# Changing a minibinder against polyhydroxyalkanoic acid synthase

The target is polyhydroxyalkanoic acid synthase from Pseudomonadota.

Target sequence: MAEIFIQRDHTLGMEKARAVAAQWQKEAEEDWGMDCTYVANETNEKGEVQDRLNFERAGASGHLCVTATHLSMRLELGFLMASFKDKIEEKISSNLDKLLG

Starting binder: SEEEEEDIEELKRLIRKLKRLIRRILRASGNNVEVRREIKEEADEFERDVRNMPPRAMRFFIEMMKEQKRMFKEELRRARRNGGGGDDDDDEEQ

A model of the two together, with the target as the first chain:
């Protein structure tokens, strides 16, 4: 079992951050076969508005949260997927940086 | 298509081989019933998902599992050499 946790600060604002989350969801569903649920307008522990995208598939589950200035992603990997953790993390980090632009 | 069926069967074969290799490594270093149960459950879930897997994900997992298979075979050989185990039984990987 393994866990990936990635955070990025950004200056996009909430509307553009939501566009990043939507693009992540599209790729997760179309390229990776994940089941996703999008929850808008939560209040996080800091009292900030956030959106949360939950995603899961065989061997992996997690979420991505966006605020006007921050993005975080947490992914839990099963035993077999944990063998690939470093490659998965590199791919996710590269893609998030591309989307944040 | 015929290529998709070949990839599906290849991925299923790789998943089964990895499951066997991991179990052999765990036996060589200490048997853990809970870990073996978790491996079986995850592998069964992966095998059920293979037919619904998009081509990009399937190609990624095939290539990654081939590399991981090589690494685990080397790990098993090291474990058997250090423990004075028997011959390799790699012929089953086909």
């Amino acid at each position: 079992m393994a866990e990936i946790f990635i955070q990025r600060d950004h200056t996009l604002g909430m509307e553009k951050a939501r566009a990043v989350a939507a693009q992540w969801q599209k790729e997760a569903e179309e390229d990776w076969g994940m089941d996703c649920t999008y929850v808008a307008n939560e209040t996080n522990e800091k009292g900030e508005v956030q959106d949360r995208l939950n995603f899961e598939r065989a061997g992996a589950s997690g979420h991505l949260c966006v605020t006007a200035t921050h993005l975080s992603m947490r992914l839990e990997l099963g035993f077999l997927m944990a063998s690939f953790k470093d490659k998965i993390e590199e791919k996710i980090s590269s893609n998030l940086d591309k989307l944040l632009g | 298509s015929e290529e998709e069926e070949e990839d599906i069967e290849e991925l299923k074969r790789l998943i089964r081989k990895l499951k066997r290799l991991i179990r052999r490594i765990l036996r060589a270093s200490g048997n853990n019933v809970e870990v073996r149960r978790e491996i079986k459950e995850e592998a069964d879930e992966f095998e059920r998902d293979v037919r619904n897997m998009p081509p990009r994900a399937m190609r990624f997992f095939i290539e990654m599992m081939k590399e991981q298979k090589r690494m685990f075979k080397e790990e098993l050989r090291r474990a058997r050499r250090n423990g004075g185990g028997g011959d390799d039984d790699d012929d089953e990987e086909q």

Every structure and binding effect described here is a computational prediction, not a measurement.

## D to N at position 49

The binder's D49, in its second helix, forms a salt bridge with the target's R57 and rests against neighbouring A58. Changing it to N is predicted to be harmful. N49 only grazes A58, and the salt bridge is gone. The two side chains are similar in size, so the missing negative charge is the likely cause. The starting design remains the running best.

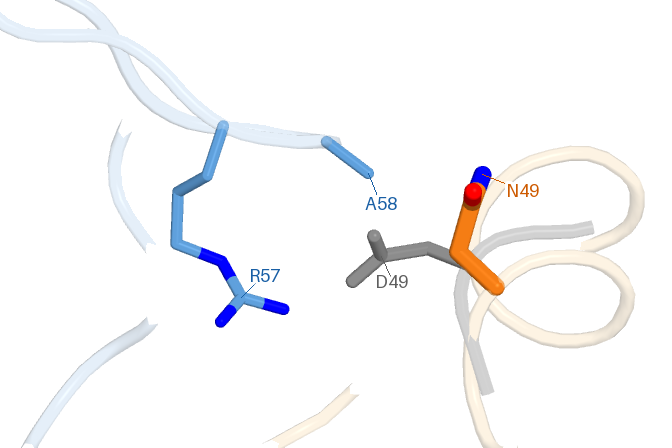
D to N at position 49 beside target R57 and A58, with the old side chain gray, the new one orange and target residues blue. Each close-up shows one of several predicted models, with close polar atoms joined by dashes; the discussion ignores those that don't recur across predictions.

## R to P at position 56 and A to M at position 57

Early in the binder's third helix, R56 pairs with the target's D31 but also sits near the like-charged target K91, while A57 touches target W32. Together, the changes improve predicted binding, and this variant becomes the running best.

P56 still lies against D31, without the salt bridge or the repulsion, and M57 reaches both W32 and the target's R57. Proline is often comfortable at the start of a helix, and methionine covers more surface than alanine, but either change could account for the gain.

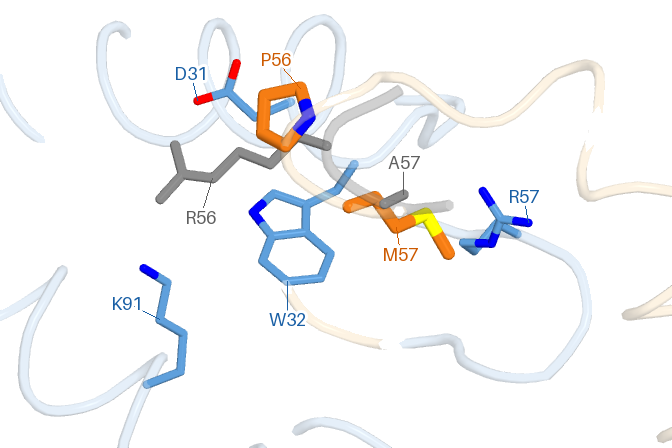
R to P at position 56 and A to M at position 57, with target D31, W32, R57 and K91.

## V to I at position 35 and F to N at position 61

The binder's V35, in the second helix, touches target F79, and its F61, in the third, lies against target M81. The pair brings a large predicted loss and is dropped. No reliable bound arrangement emerges. Trading a greasy ring for a small polar group is the more drastic change, but this variant alone cannot assign the blame.

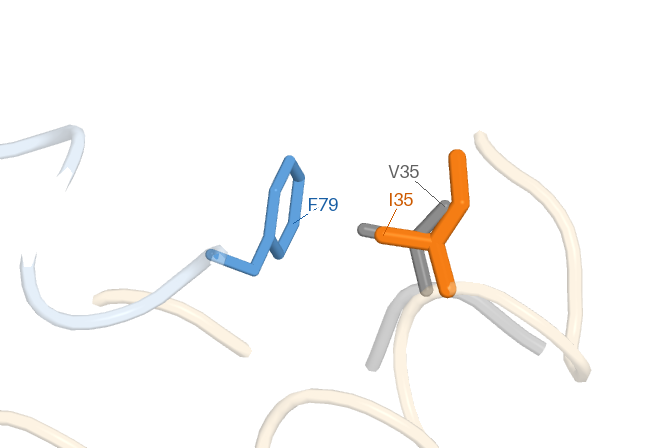
V to I at position 35, with target F79.

## D to S at position 49

This variant puts serine in place of the aspartate that pairs with target R57. Predicted binding is sharply reduced, so D49 stays. S49 makes a hydrogen bond to R57, but a neutral hydroxyl seems a poor substitute for a charged partner.

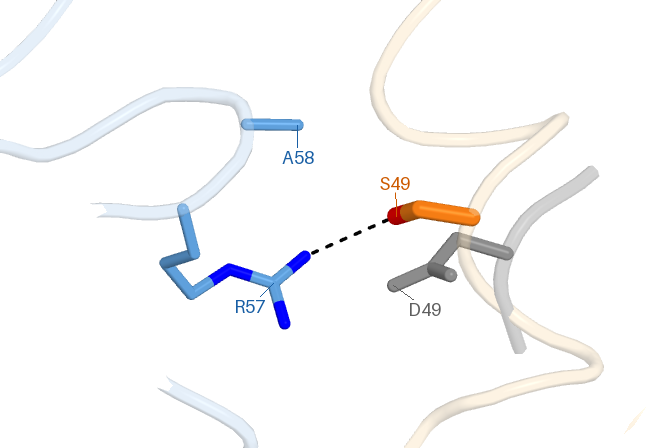
D to S at position 49, with target R57 and A58.

## D to E at position 49

Here the same partner of target R57 keeps its charge and grows by one carbon. The change is predicted to be very harmful and is set aside. The binder has no dependable placement, so there are no contacts to interpret. Taken with N and S, this suggests that the site needs both aspartate's charge and its short reach.

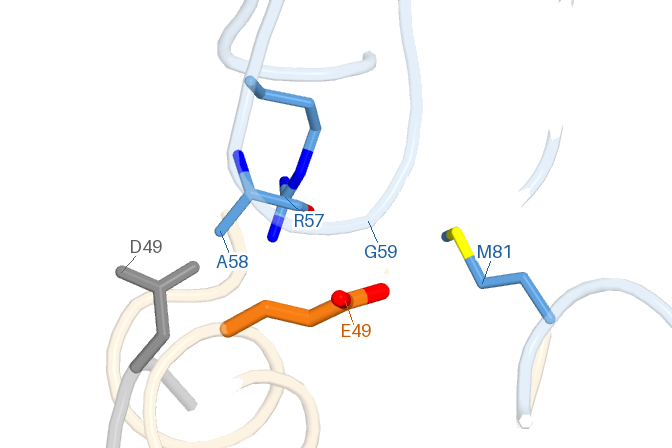
D to E at position 49, with target R57, A58, G59 and M81.

## I to V at position 39

The binder's I39, in the second helix, leans on target F79. Shortening it to V gives a predicted loss, and I39 is retained. V39 still touches F79, though farther away the salt bridge between binder E67 and target K87 disappears. The smaller side chain may fill the space beside the ring less well.

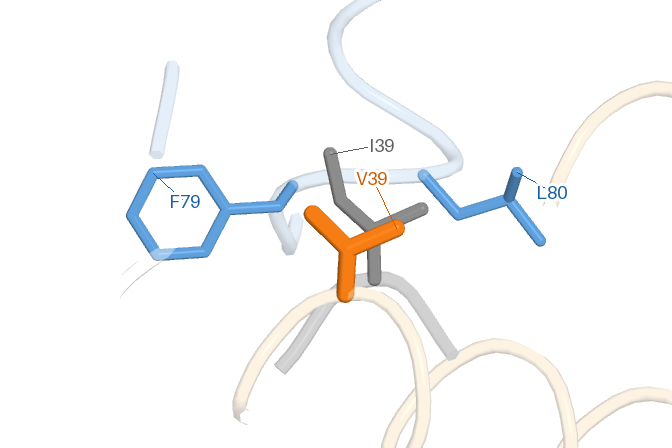
I to V at position 39, with target F79 and L80.

## F to Y at position 72

In the binder's third helix, F72 sits against target S83. Adding a hydroxyl strongly reduces predicted binding, and the running best stands. Y72 forms a hydrogen bond with S83, but binder P56 loses target D31 and binder E67 loses target K87. Accommodating the hydroxyl may shift the helix at a cost the new bond cannot repay.

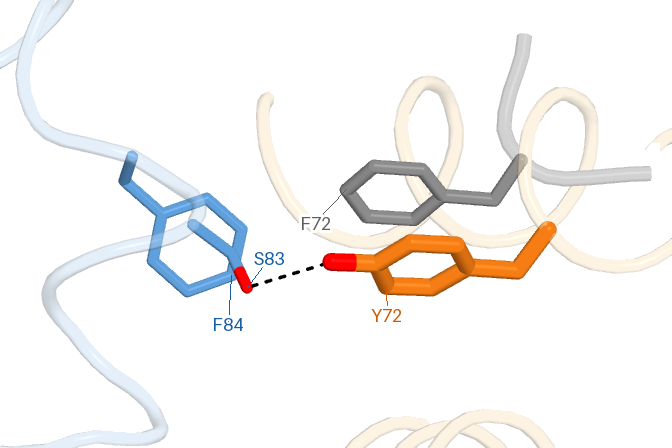
F to Y at position 72, with target S83 and F84.

## I to V at position 22 and I to L at position 39

The binder's I22, in the first helix, brushes target L80 and S83, while its I39 meets target F79. The result is a large predicted loss, and neither change is kept. V22 has no consistent contact with the target, and L39 stays on F79. Lost reach at 22 or altered shape at 39 could be responsible.

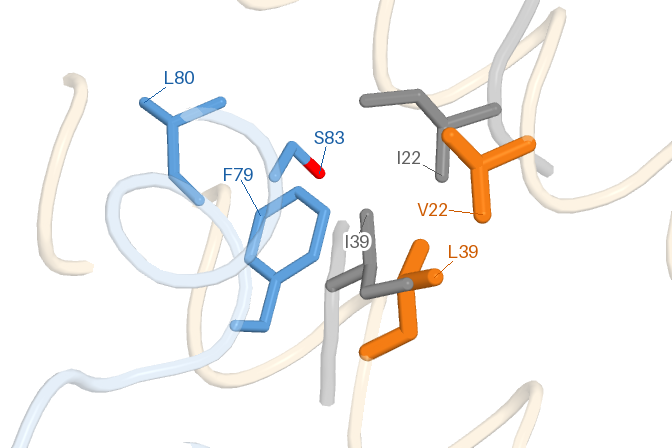
I to V at position 22 and I to L at position 39, with target F79, L80 and S83.

## F to E at position 60 and F to Y at position 72

The binder's F60, in the third helix, nestles among target W32, I88 and K91, and its F72 touches target S83. This combination is predicted to be very harmful and is discarded.

E60 forms a salt bridge with K91 but gives up W32 and I88, while Y72 again bonds to S83. Losing that hydrophobic packing looks costly, but Y72 alone already gives a large predicted loss, so the effect of E60 is uncertain.

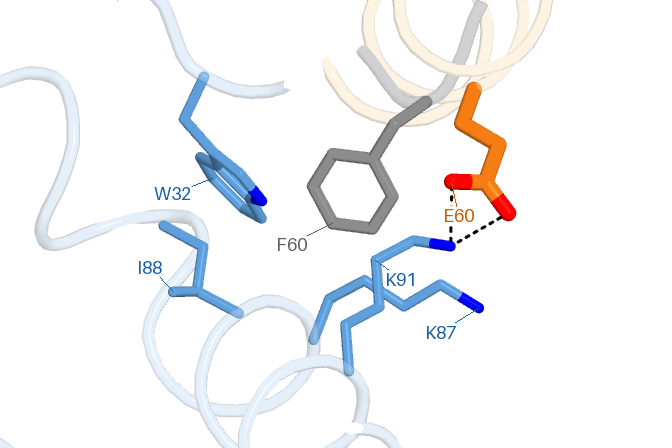
F to E at position 60, with target W32, K87, I88 and K91.

## V to I at position 35

This time the binder's V35, which touches target F79, changes by itself. Predicted binding is improved, and I35 joins the running best. It stays against F79, and binder I39 now also reaches target L80, suggesting a snugger hydrophobic fit. This also points to F to N at position 61 as the source of the earlier pair's predicted loss.

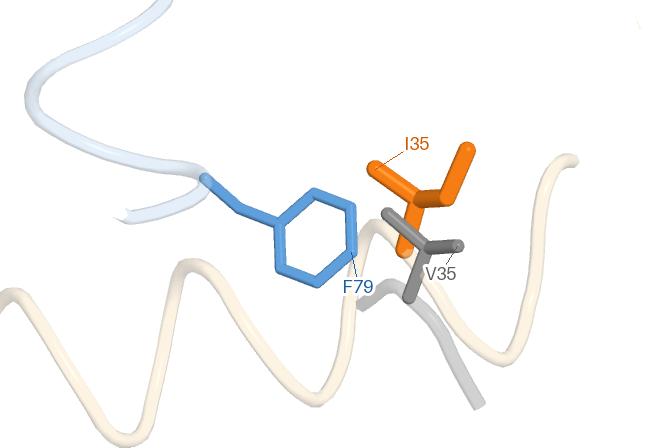
V to I at position 35, with target F79.

## K to A at position 19

The binder's K19, in the first helix, makes no lasting contact with the target. Replacing it with A is predicted to be helpful, and the change is carried forward. A19 only skims target L80, but binder I22 now settles against target S83 and F84. Removing a long, charged side chain may let this helix sit closer to the hydrophobic surface.

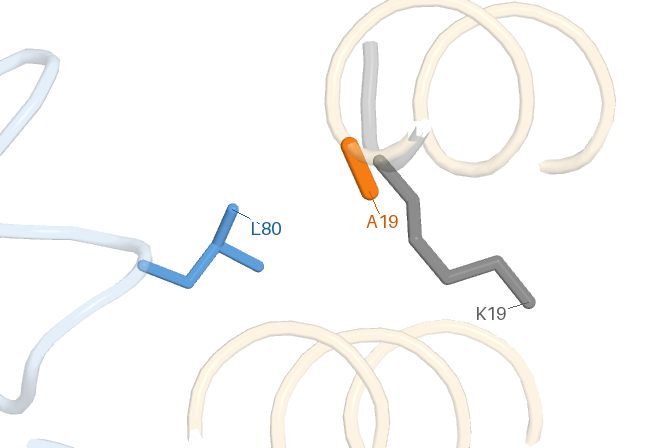
K to A at position 19, with target L80.

## I to K at position 22

This variant puts lysine in place of the binder's I22, now resting on target S83 and F84. A large predicted loss follows, so I22 stays. K22 leaves F84 and hardly meets S83. Contacts also rearrange along the second helix, where binder F46 loses target L80. A charged side chain probably suits this mostly nonpolar spot poorly.

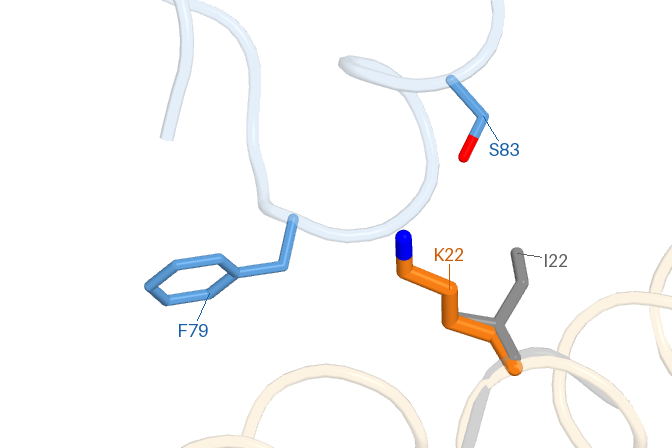
I to K at position 22, with target F79 and S83 and the old binder overlaid on the new pose.

## D to S at position 49 and F to L at position 61

The binder's D49 pairs with target R57, and its F61 contacts target M81. With both changed, predicted binding is greatly reduced, and the running best holds. S49 only brushes R57 and A58, while L61 touches target F84 instead of M81. Serine alone gave a large predicted loss earlier, so this says little about leucine at 61.

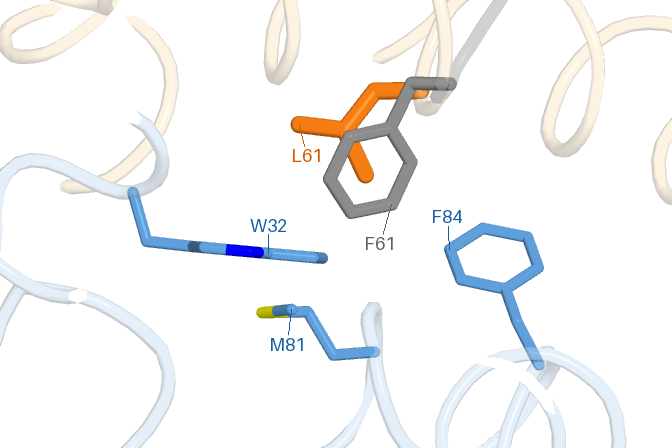
F to L at position 61, with target W32, M81 and F84.

## R to K at position 24

The binder's R24, in the first helix, has no regular partner on the target. Predicted binding is essentially unchanged with K, which is not adopted. K24 also stays clear of the target, so swapping one positive side chain for another probably disturbs little.

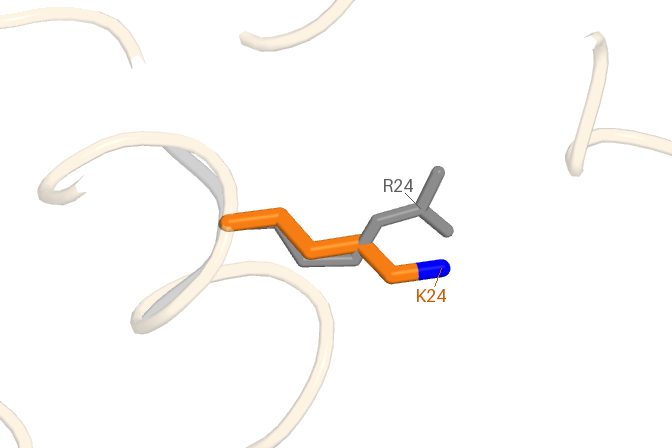
R to K at position 24, with no target residue close enough to draw.

## E to A at position 45

In the second helix, the binder's E45 makes glancing contact with target A58. Alanine is predicted to be harmless, though with no clear gain E45 remains. A45 lacks even that light touch, suggesting it contributes little.

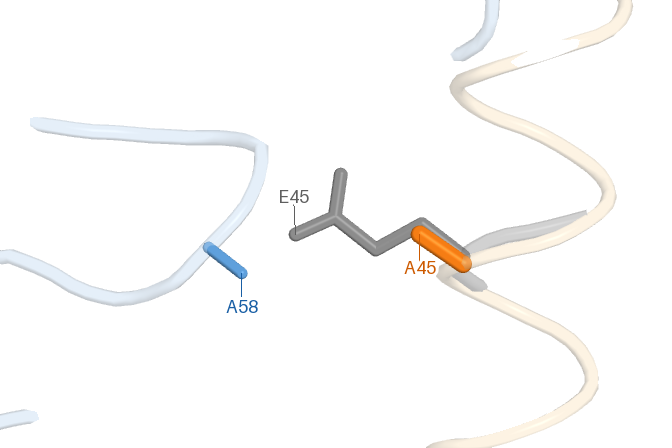
E to A at position 45, with target A58.

## M to A at position 64

The binder's M64, in the third helix, lies against target F84 and K87. Trimming it to A is predicted to be very harmful, and M64 is kept. A64 still touches both, but binder I22 loses target S83 and F84, and binder I39 loses target L80. Methionine's bulk probably fills space that keeps the other helices well seated.

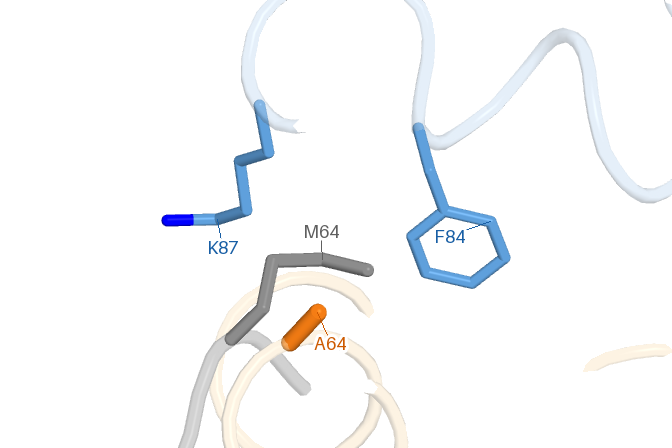
M to A at position 64, with target F84 and K87.

## E to D at position 67

The binder's E67, also in the third helix, forms a salt bridge with target K87. Shortening it to D leaves predicted binding about the same, and the running best is unchanged. D67 keeps the bridge, although binder I35 slips off target F79. The flexible lysine may adjust to either acid.

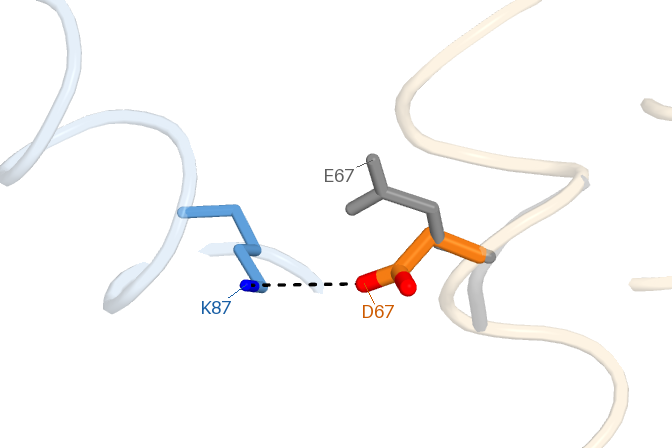
E to D at position 67, with target K87.

## The final design

The best design overall carries K to A at position 19, V to I at position 35, R to P at position 56 and A to M at position 57. Its predicted binding is greatly improved over the start, with a confidently modelled interface.

Final binder: SEEEEEDIEELKRLIRKLARLIRRILRASGNNVEIRREIKEEADEFERDVRNMPPPMMRFFIEMMKEQKRMFKEELRRARRNGGGGDDDDDEEQ

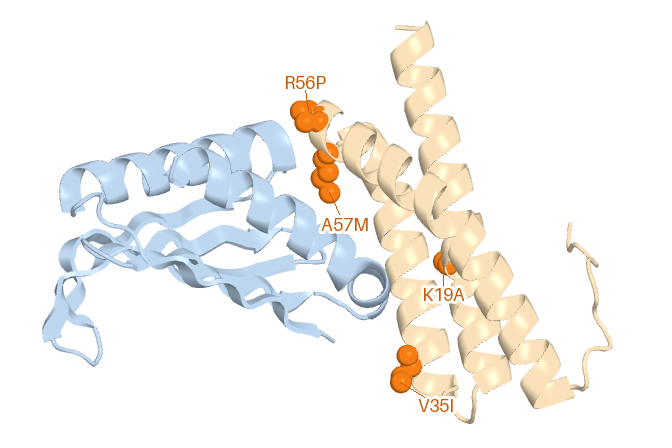
The final complex, with the target pale blue, the binder pale orange and side chains that differ from the start as orange spheres.

## What this target wants

The predictions favor well-fitted hydrophobic side chains over the target's F79, L80, M81 and F84. Binder isoleucines at 22, 35 and 39 serve here, along with F61, bulky M64 and F72. Binder L18, F46 and M65 share this surface, and E42 bonds to the backbone of target F79 and L80, though these four were never varied. Around target D31 and W32, the predictions favor binder P56 and M57 as a pair, with F60 spanning target W32 and I88.

Among the charged positions, they favor aspartate specifically at binder position 49, opposite target R57, while either acid serves at 67, opposite target K87. Alanine is preferred to lysine at 19, and positions 24 and 45 tolerate the changes tried.

The changes the predictions disfavor are replacing D49, shrinking I39 or M64, adding a hydroxyl to F72, and placing lysine at 22 or, probably, asparagine at 61. In these models, a new hydrogen bond is no guarantee of a gain when it costs a salt bridge or disturbs the packing.